Interviewer: What is the target?

Designer: It is a DUF3887 domain-containing protein from Aestuariibaculum, possibly a single domain of it, paired with a 63-residue minibinder. All structures and effects on binding described here come from computer prediction, not laboratory measurement.

Interviewer: The target sequence is: MKTVIQFICILLISATTSCQSKTDKKKTSEVNRIELAENLSRKLLEAQKSGSYYKLSESEATPTMINGLNEDLQKNAYSQIKSMFGDFEDLKFEALKIYPKNGTSYDIFRFKGTFEKSNEVEIRAVLDKEGKLSGFFVKPWNDKL

The starting binder is: MKLFLLFYKKKEKKYYLFMVKDGKLYEYDLKTKEAKEVTINEDDYILFFFGDDAELFKEDLEQ

The two are predicted to dock like this:
């Protein structure tokens, strides 16, 4: 039986060829970036809810996220989500935090998720300065953040 | 390539940061930037987060 960690480890071993493809550099307004993050988060969770794999493209996510959020991980992660919260139903933008870092920055979008058994779920999507997905969370909502 | 993982250890009710690199799992210390290879029982944990930068987890780990 494969585990979540085993799936991640196997894929990272196999990613020996670095992605050299030209990155689309799109700058979007803050409103457009909120919609981008919301739409991508919804596509990921709706695909996972239906038992489908959402293959992230090079325009949507960093190479690490493309390789890391693979089919097996999406299936296993959603199984945990469904066990805790039930099926995904909806999400709503709550907050944006811009996190500066040396030579770059991250846009951290927090969405309030509505699931079958809970409406206190955080769906967090992180976009880098090029608008590519660099992180994705589904966890219990925590007011202290 | 380094993939960072935010895990919640159910028994301790605490978040832990792990890193996967070259097919190995490490516990990662944000303060020291040091990684120690580990083996864990996944049944003890819930995976909440995937990201390519450890600093994205700072606030979650401080809970």
């Amino acid at each position: 039986m494969k585990t979540v960690i085993q799936f991640i480890c196997i894929l990272l071993i196999s990613a020996t060829t670095s992605c050299q493809s030209k990155t689309d550099k799109k700058k979007t307004s803050e409103v457009n970036r909120i919609e981008l993050a919301e739409n991508l988060s919804r596509k990921l969770l709706e695909a996972q809810k239906s038992g489908s794999y959402y293959k992230l493209s090079e325009s949507e996510a960093t190479p690490t996220m493309i390789n890391g959020l693979n089919e097996d991980l999406q299936k296993n992660a959603y199984s945990q989500i469904k066990s805790m919260f039930g099926d995904f139903e909806d999400l709503k933008f709550e907050a944006l935090k811009i996190y500066p870092k040396n030579g770059t920055s991250y846009d951290i979008f927090r969405f309030k998720g509505t699931f079958e058994k809970s409406n206190e779920v955080e769906i967090r999507a992180v976009l880098d300065k090029e608008g590519k997905l660099s992180g994705f969370f589904v966890k219990p909502w925590n007011d202290k953040l | 390539m380094k993939l960072f993982l935010l895990f919640y250890k159910k028994k301790e009710k605490k978040y832990y940061l792990f890193m996967v690199k070259d097919g190995k799992l490490y516990e990662y210390d944000l303060k020291t930037k040091e990684a120690k290879e580990v083996t864990i029982n996944e049944d003890d944990y819930i995976l909440f987060f995937f990201g390519d930068d450890a600093e994205l987890f700072k606030e979650d780990l401080e809970q």

Where do they meet?

Designer: A binder strand pairs with the target's strand at F136 and V138. Target helices carrying M65, L73 and M84 lie to one side, and a sheet face bearing Y99, Y106 and R124 meets the binder's helix. Each variant is compared with the parent, the best design so far.

Interviewer: What does L56F do? This binder helix leucine rests against target Y106 and V126.

Designer: Predicted binding is unchanged, so the parent stays. The ring adds target Y99 and S134, but binder D53 and E55 lose hydrogen bonds to the target's tyrosines. Gains and losses may cancel.

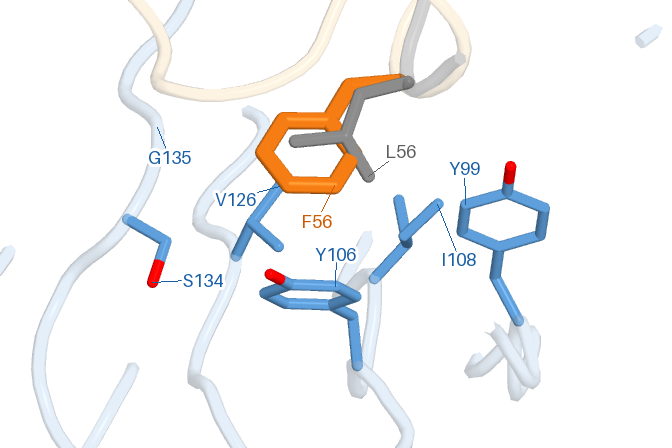
L56F near target Y99, Y106 and V126, with the old side chain gray, the new one orange and target residues blue. These views use one predicted model apiece and draw its polar contacts as dashes; the description keeps to bonds found in a majority of the models.

Interviewer: And F49R with Q63E? Binder F49 lies along target G135, F136 and F137, while Q63 hydrogen-bonds to target N142.

Designer: Predicted binding is far weaker, and no reliable complex emerges. A charge against that aromatic stretch could be costly, but the edits cannot be separated.

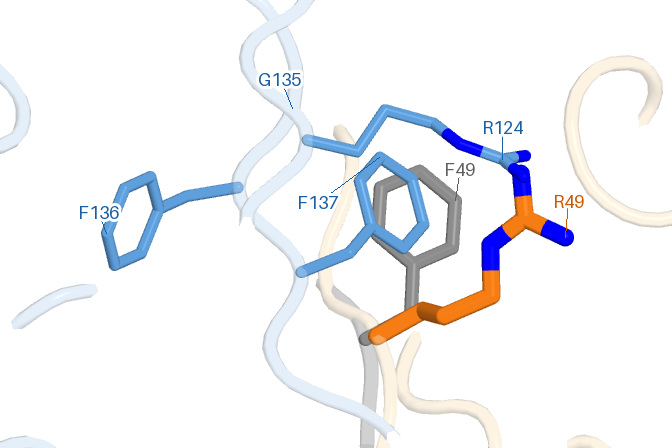
F49R with target R124, G135, F136 and F137.

Interviewer: E42A removes a loop glutamate that hydrogen-bonds to target T3 and the backbone of V4 and I5.

Designer: That leaves predicted binding unchanged. Alanine touches target M1 and I5 without those bonds, suggesting they contribute little.

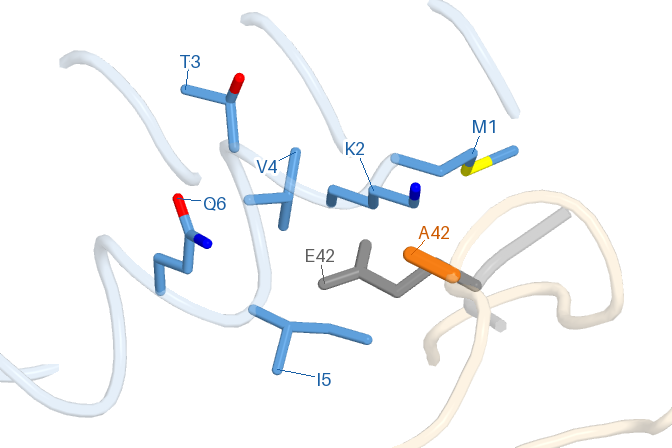
E42A with target residues M1 through Q6.

Interviewer: What about F50E, where the binder's ring sits among target M65, L69 and L73?

Designer: Predicted binding is reduced. Glutamate keeps the backbone pairing with target F136 and bonds to the backbone of L69, but loses M65. A charge probably suits this greasy pocket poorly.

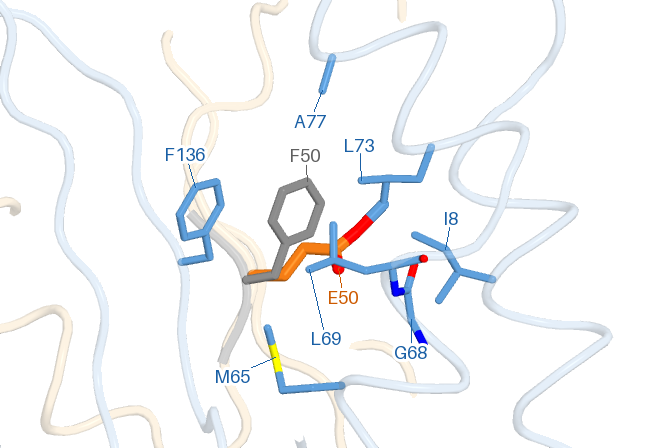
F50E with target M65, L69, L73 and F136.

Interviewer: L5I changes a strand leucine that contacts target I8.

Designer: Predicted binding holds steady. Isoleucine only grazes I8, so that contact seems dispensable.

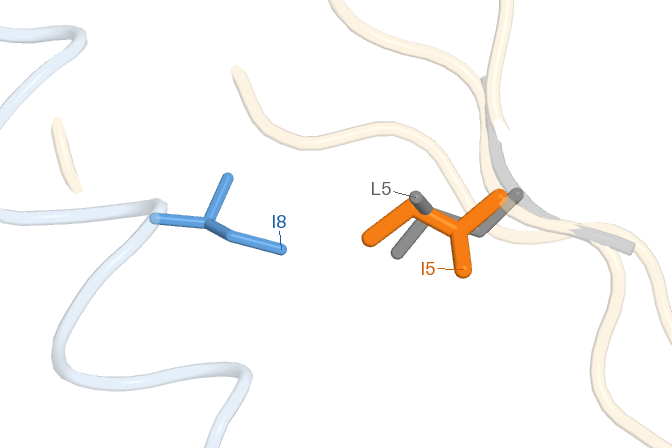
L5I beside target I8.

Interviewer: And L47K? This strand leucine just brushes target V4, L73 and Q80.

Designer: Predicted binding is greatly reduced, and the binder finds no dependable placement. Such light contacts don't explain it, though lysine might disturb the binder's fold or bring charge too near a nonpolar surface.

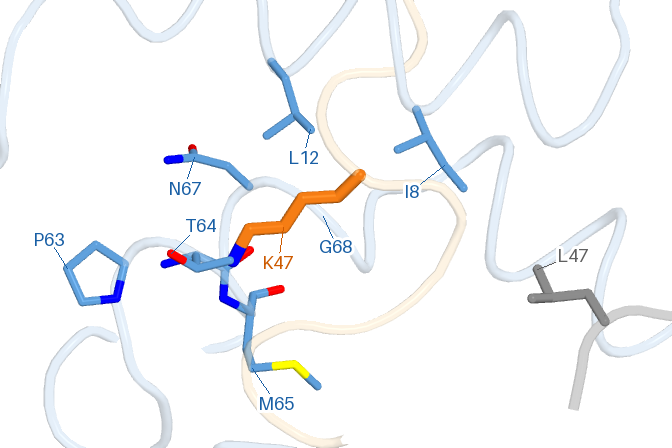
L47K, with the variant laid onto the parent's pose, near target I8, L12, T64 and M65.

Interviewer: L25R replaces a binder leucine lying against target I5.

Designer: Predicted binding is about the same. Arginine makes no lasting target contact, while binder L47 settles against target L73 and Y45 gains a backbone bond to target Q80. The target's N-terminal stretch again seems to matter little.

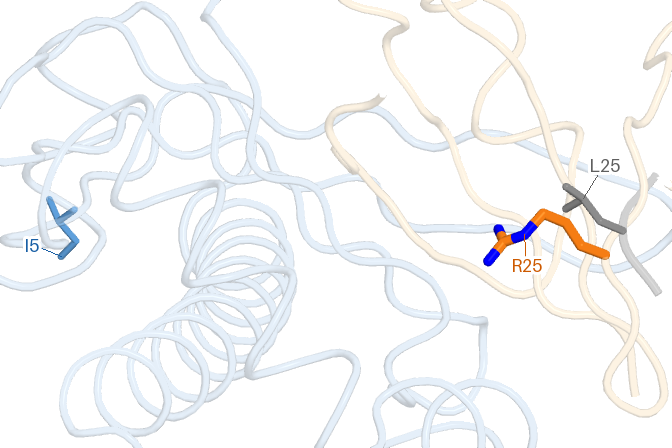
L25R beside target I5.

Interviewer: What of G23N with E59F? Binder G23 skims target C9 and I13, and E59 forms a salt bridge with target K97.

Designer: Predicted binding is improved, and this variant becomes the parent. F59 nestles among target K97, Y99, I108 and L145, and binder K58 now reaches Y99. N23 has no stable target contact. Covering that largely nonpolar patch plausibly outweighs the salt bridge, though neither edit appears alone.

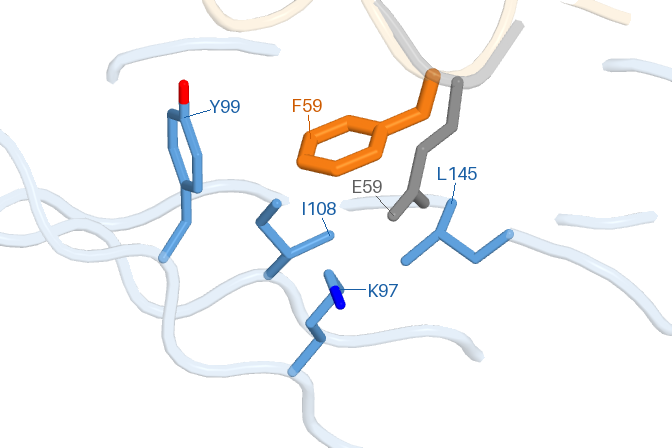
E59F with target K97, Y99, I108 and L145.

Interviewer: L6A shortens a strand leucine that leans on target F137.

Designer: Predicted binding is stronger, so A6 is carried forward. Alanine has no consistent target contact, but binder I46 gains target Q80, F49 trades target F136 for K139, and K58 hydrogen-bonds to target Y99. Less bulk may let the neighbours seat better.

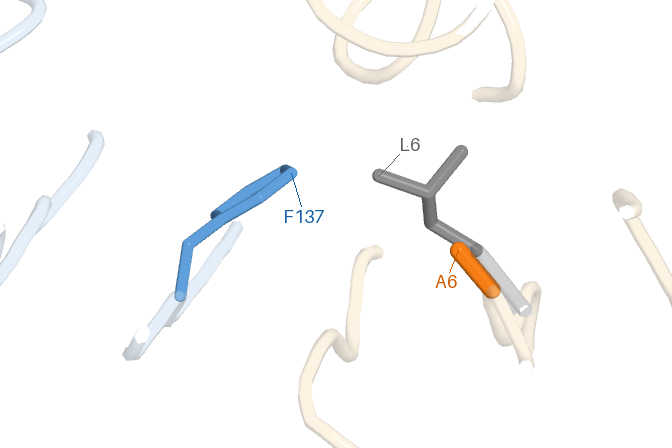
L6A beside target F137.

Interviewer: And L3F, where the binder's leucine meets target T64 and G68?

Designer: This gives improved predicted binding and a new parent. The ring keeps both contacts and extends to target M65 and L73, probably filling the hydrophobic surface between the helices more fully.

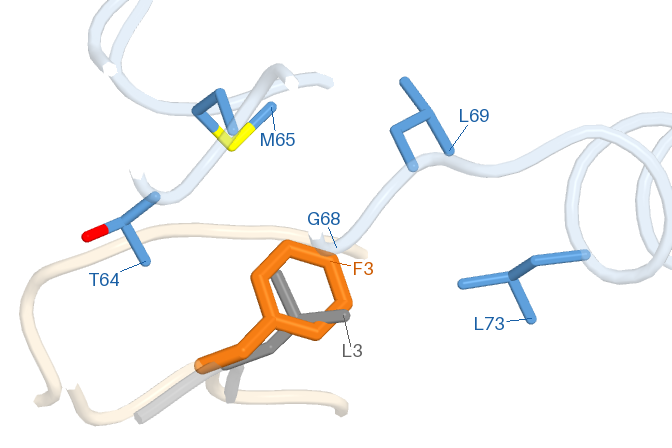
L3F with target T64, M65, G68 and L73.

Interviewer: Y45Q comes with Q63I. In this parent, binder Y45 lightly touches target Q80, and Q63 lightly touches target N142.

Designer: Predicted binding is weaker. Neither replacement holds a target contact, but losing such faint ones hardly explains the result, and either edit could be responsible.

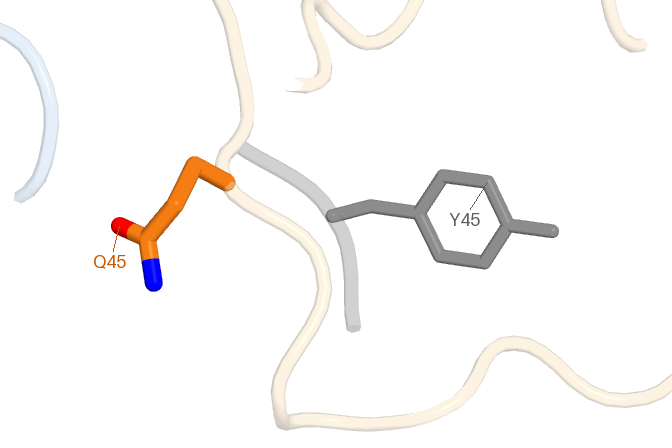
Y45Q, with no target residue close enough to be drawn.

Interviewer: How about D53E with L56E? Binder D53 has a salt bridge to target K101 and a hydrogen bond to Y106, while L56 contacts target Y106, V126 and S134.

Designer: Predicted binding is much weaker. E53 keeps the salt bridge but loses the hydrogen bond. E56 bonds to target S134 and leaves Y106, and binder F3 loses target M65, G68 and L73. Burying a charge at 56 is a likely cost, since nonpolar phenylalanine is tolerated there, but D53E may contribute.

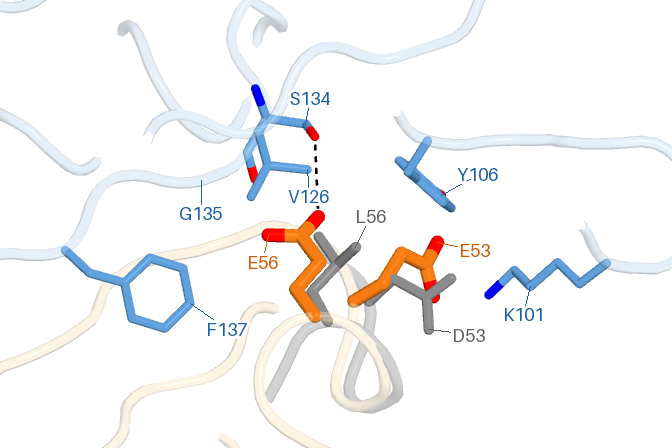
D53E and L56E, with the old binder laid onto the new pose, near target K101, Y106, V126 and S134.

Interviewer: D52E lengthens an aspartate that hydrogen-bonds to target T62, touches T64 and M65, and pairs with the backbone of S134.

Designer: Predicted binding is reduced. Those bonds survive, but glutamate loses M65 and comes close to target D128. Repulsion between the like charges may be the reason.

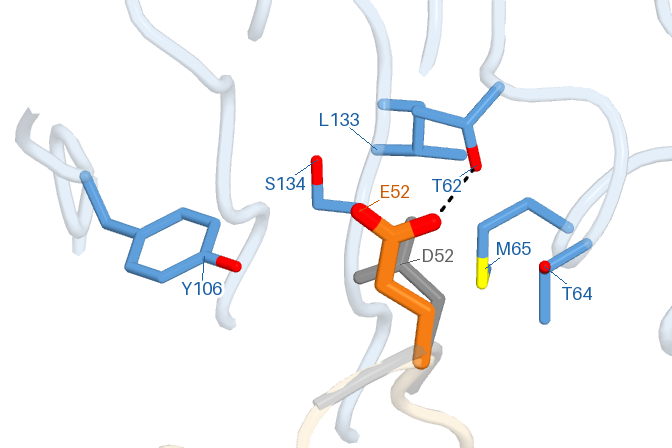
D52E with target T62, T64, M65 and S134.

Interviewer: What does F50L do? The binder's ring now contacts target L69, L73 and A77.

Designer: It makes predicted binding far weaker. Leucine keeps L73 but shifts toward target M65 and G68, while binder F3 loses M65 and L73. In this parent, the smaller side chain may unsettle the shared packing.

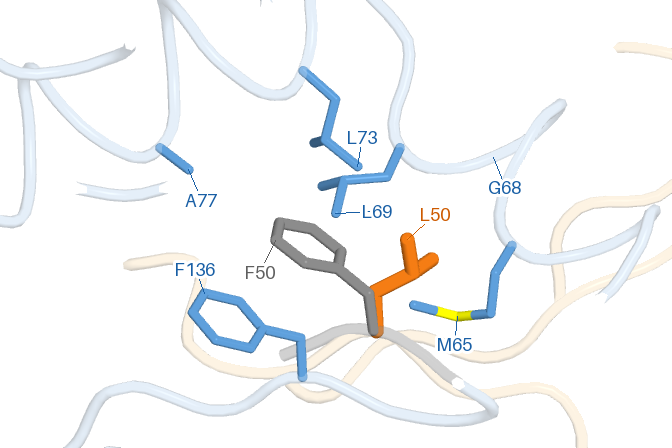
F50L with target M65, G68, L69, L73 and A77.

Interviewer: F49G removes the binder side chain lying against target F137 and K139.

Designer: Predicted binding is stronger, and G49 joins the parent. Glycine makes only glancing contact with target F136 and F137, but binder F48 gains target K139, I46 moves from target Q80 to M84, and L47 forms a backbone bond to Q80. Removing the ring may let the strand fit more snugly.

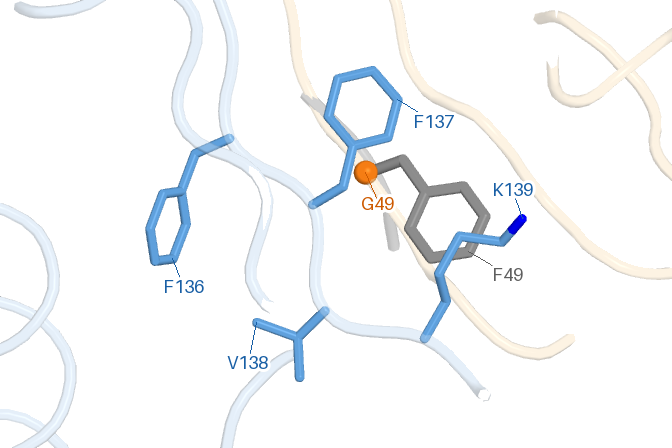
F49G with target F136, F137, V138 and K139.

Interviewer: F57Y adds a hydroxyl to a binder helix ring that rests on target F137.

Designer: The variant has reduced predicted binding. Tyrosine still meets F137, so the contacts offer no clear explanation. The hydroxyl may be awkward to bury.

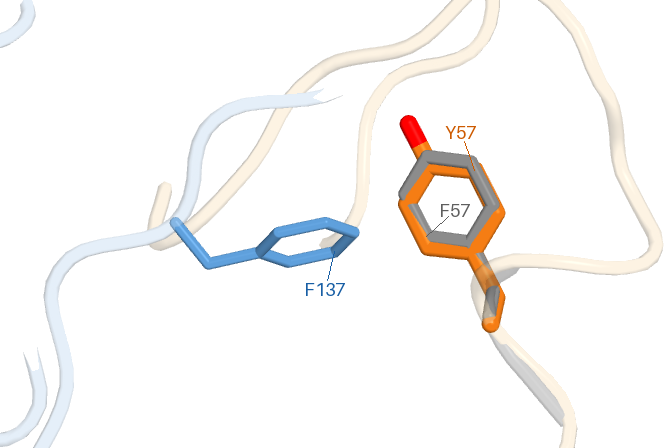
F57Y beside target F137.

Interviewer: What about F50L in the G49 parent, where the ring contacts target L69, L73, A77 and F136?

Designer: Here predicted binding is unchanged, and F50 stays. Leucine again shifts toward target M65 and G68, and binder F3 again loses M65 and L73, but this time L50 retains target L69. Perhaps G49 lets the strand accommodate it. An edit's cost can depend on its neighbours.

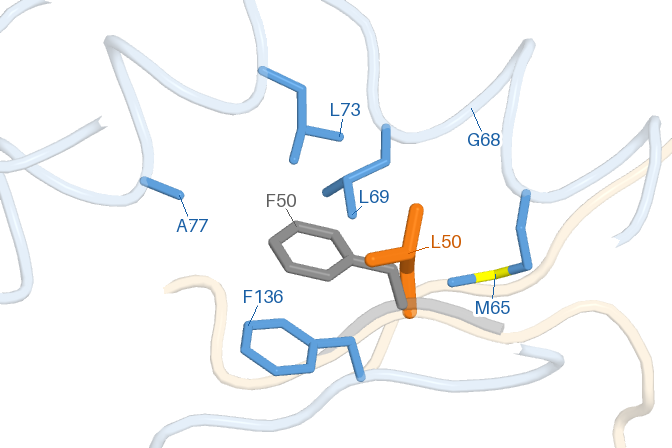
F50L in the G49 parent, with target M65, G68, L69, L73 and A77.

Interviewer: And E42F? The binder's glutamate now only brushes target K2 and V4.

Designer: Predicted binding stays about level. The ring finds no lasting target contact, consistent with the tolerance of alanine here.

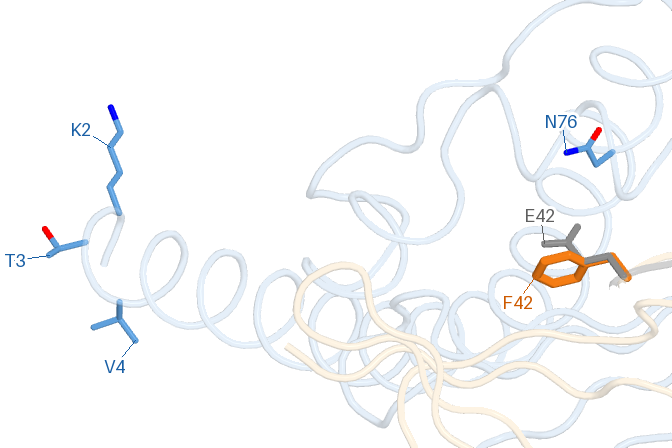
E42F with target K2, T3, V4 and N76.

Interviewer: Which design is best overall?

Designer: The one combining L3F, L6A, G23N, F49G and E59F. Its predicted binding is far stronger than the starting binder's, and its interface is modelled with confidence.

Its sequence is: MKFFLAFYKKKEKKYYLFMVKDNKLYEYDLKTKEAKEVTINEDDYILFGFGDDAELFKFDLEQ

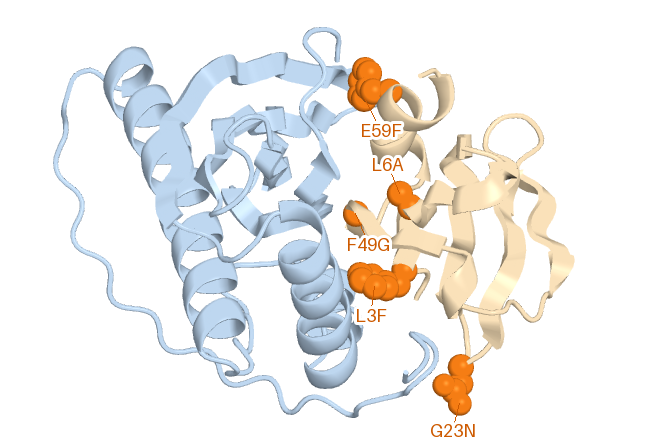
The final complex, with the target pale blue, the binder pale orange and side chains that differ from the start as orange spheres.

Interviewer: So what does this target want from a binder?

Designer: The predictions favor a paired strand flanked by hydrophobic contacts. Binder F48 and F50 pair with the backbone of target V138 and F136, while F3 and F50 cover the helical surface around target L73. On the sheet side, they favor a nonpolar residue at binder 56, phenylalanine at 57 and probably an aromatic at 59. Small residues at binder 6 and 49 appear to help everything seat.

Binder D52 suits target T62, D53 pairs with target K101, and D60 with target R124 and K139. The predictions argue against lysine at binder 47, glutamate at 50 or 52, tyrosine at 57 and, less certainly, charge at 49 or 56. Leucine at 50 is tolerated only in the parent with G49, and the edits at binder 5, 25 and 42, facing the target's N-terminal stretch, bring no predicted gain.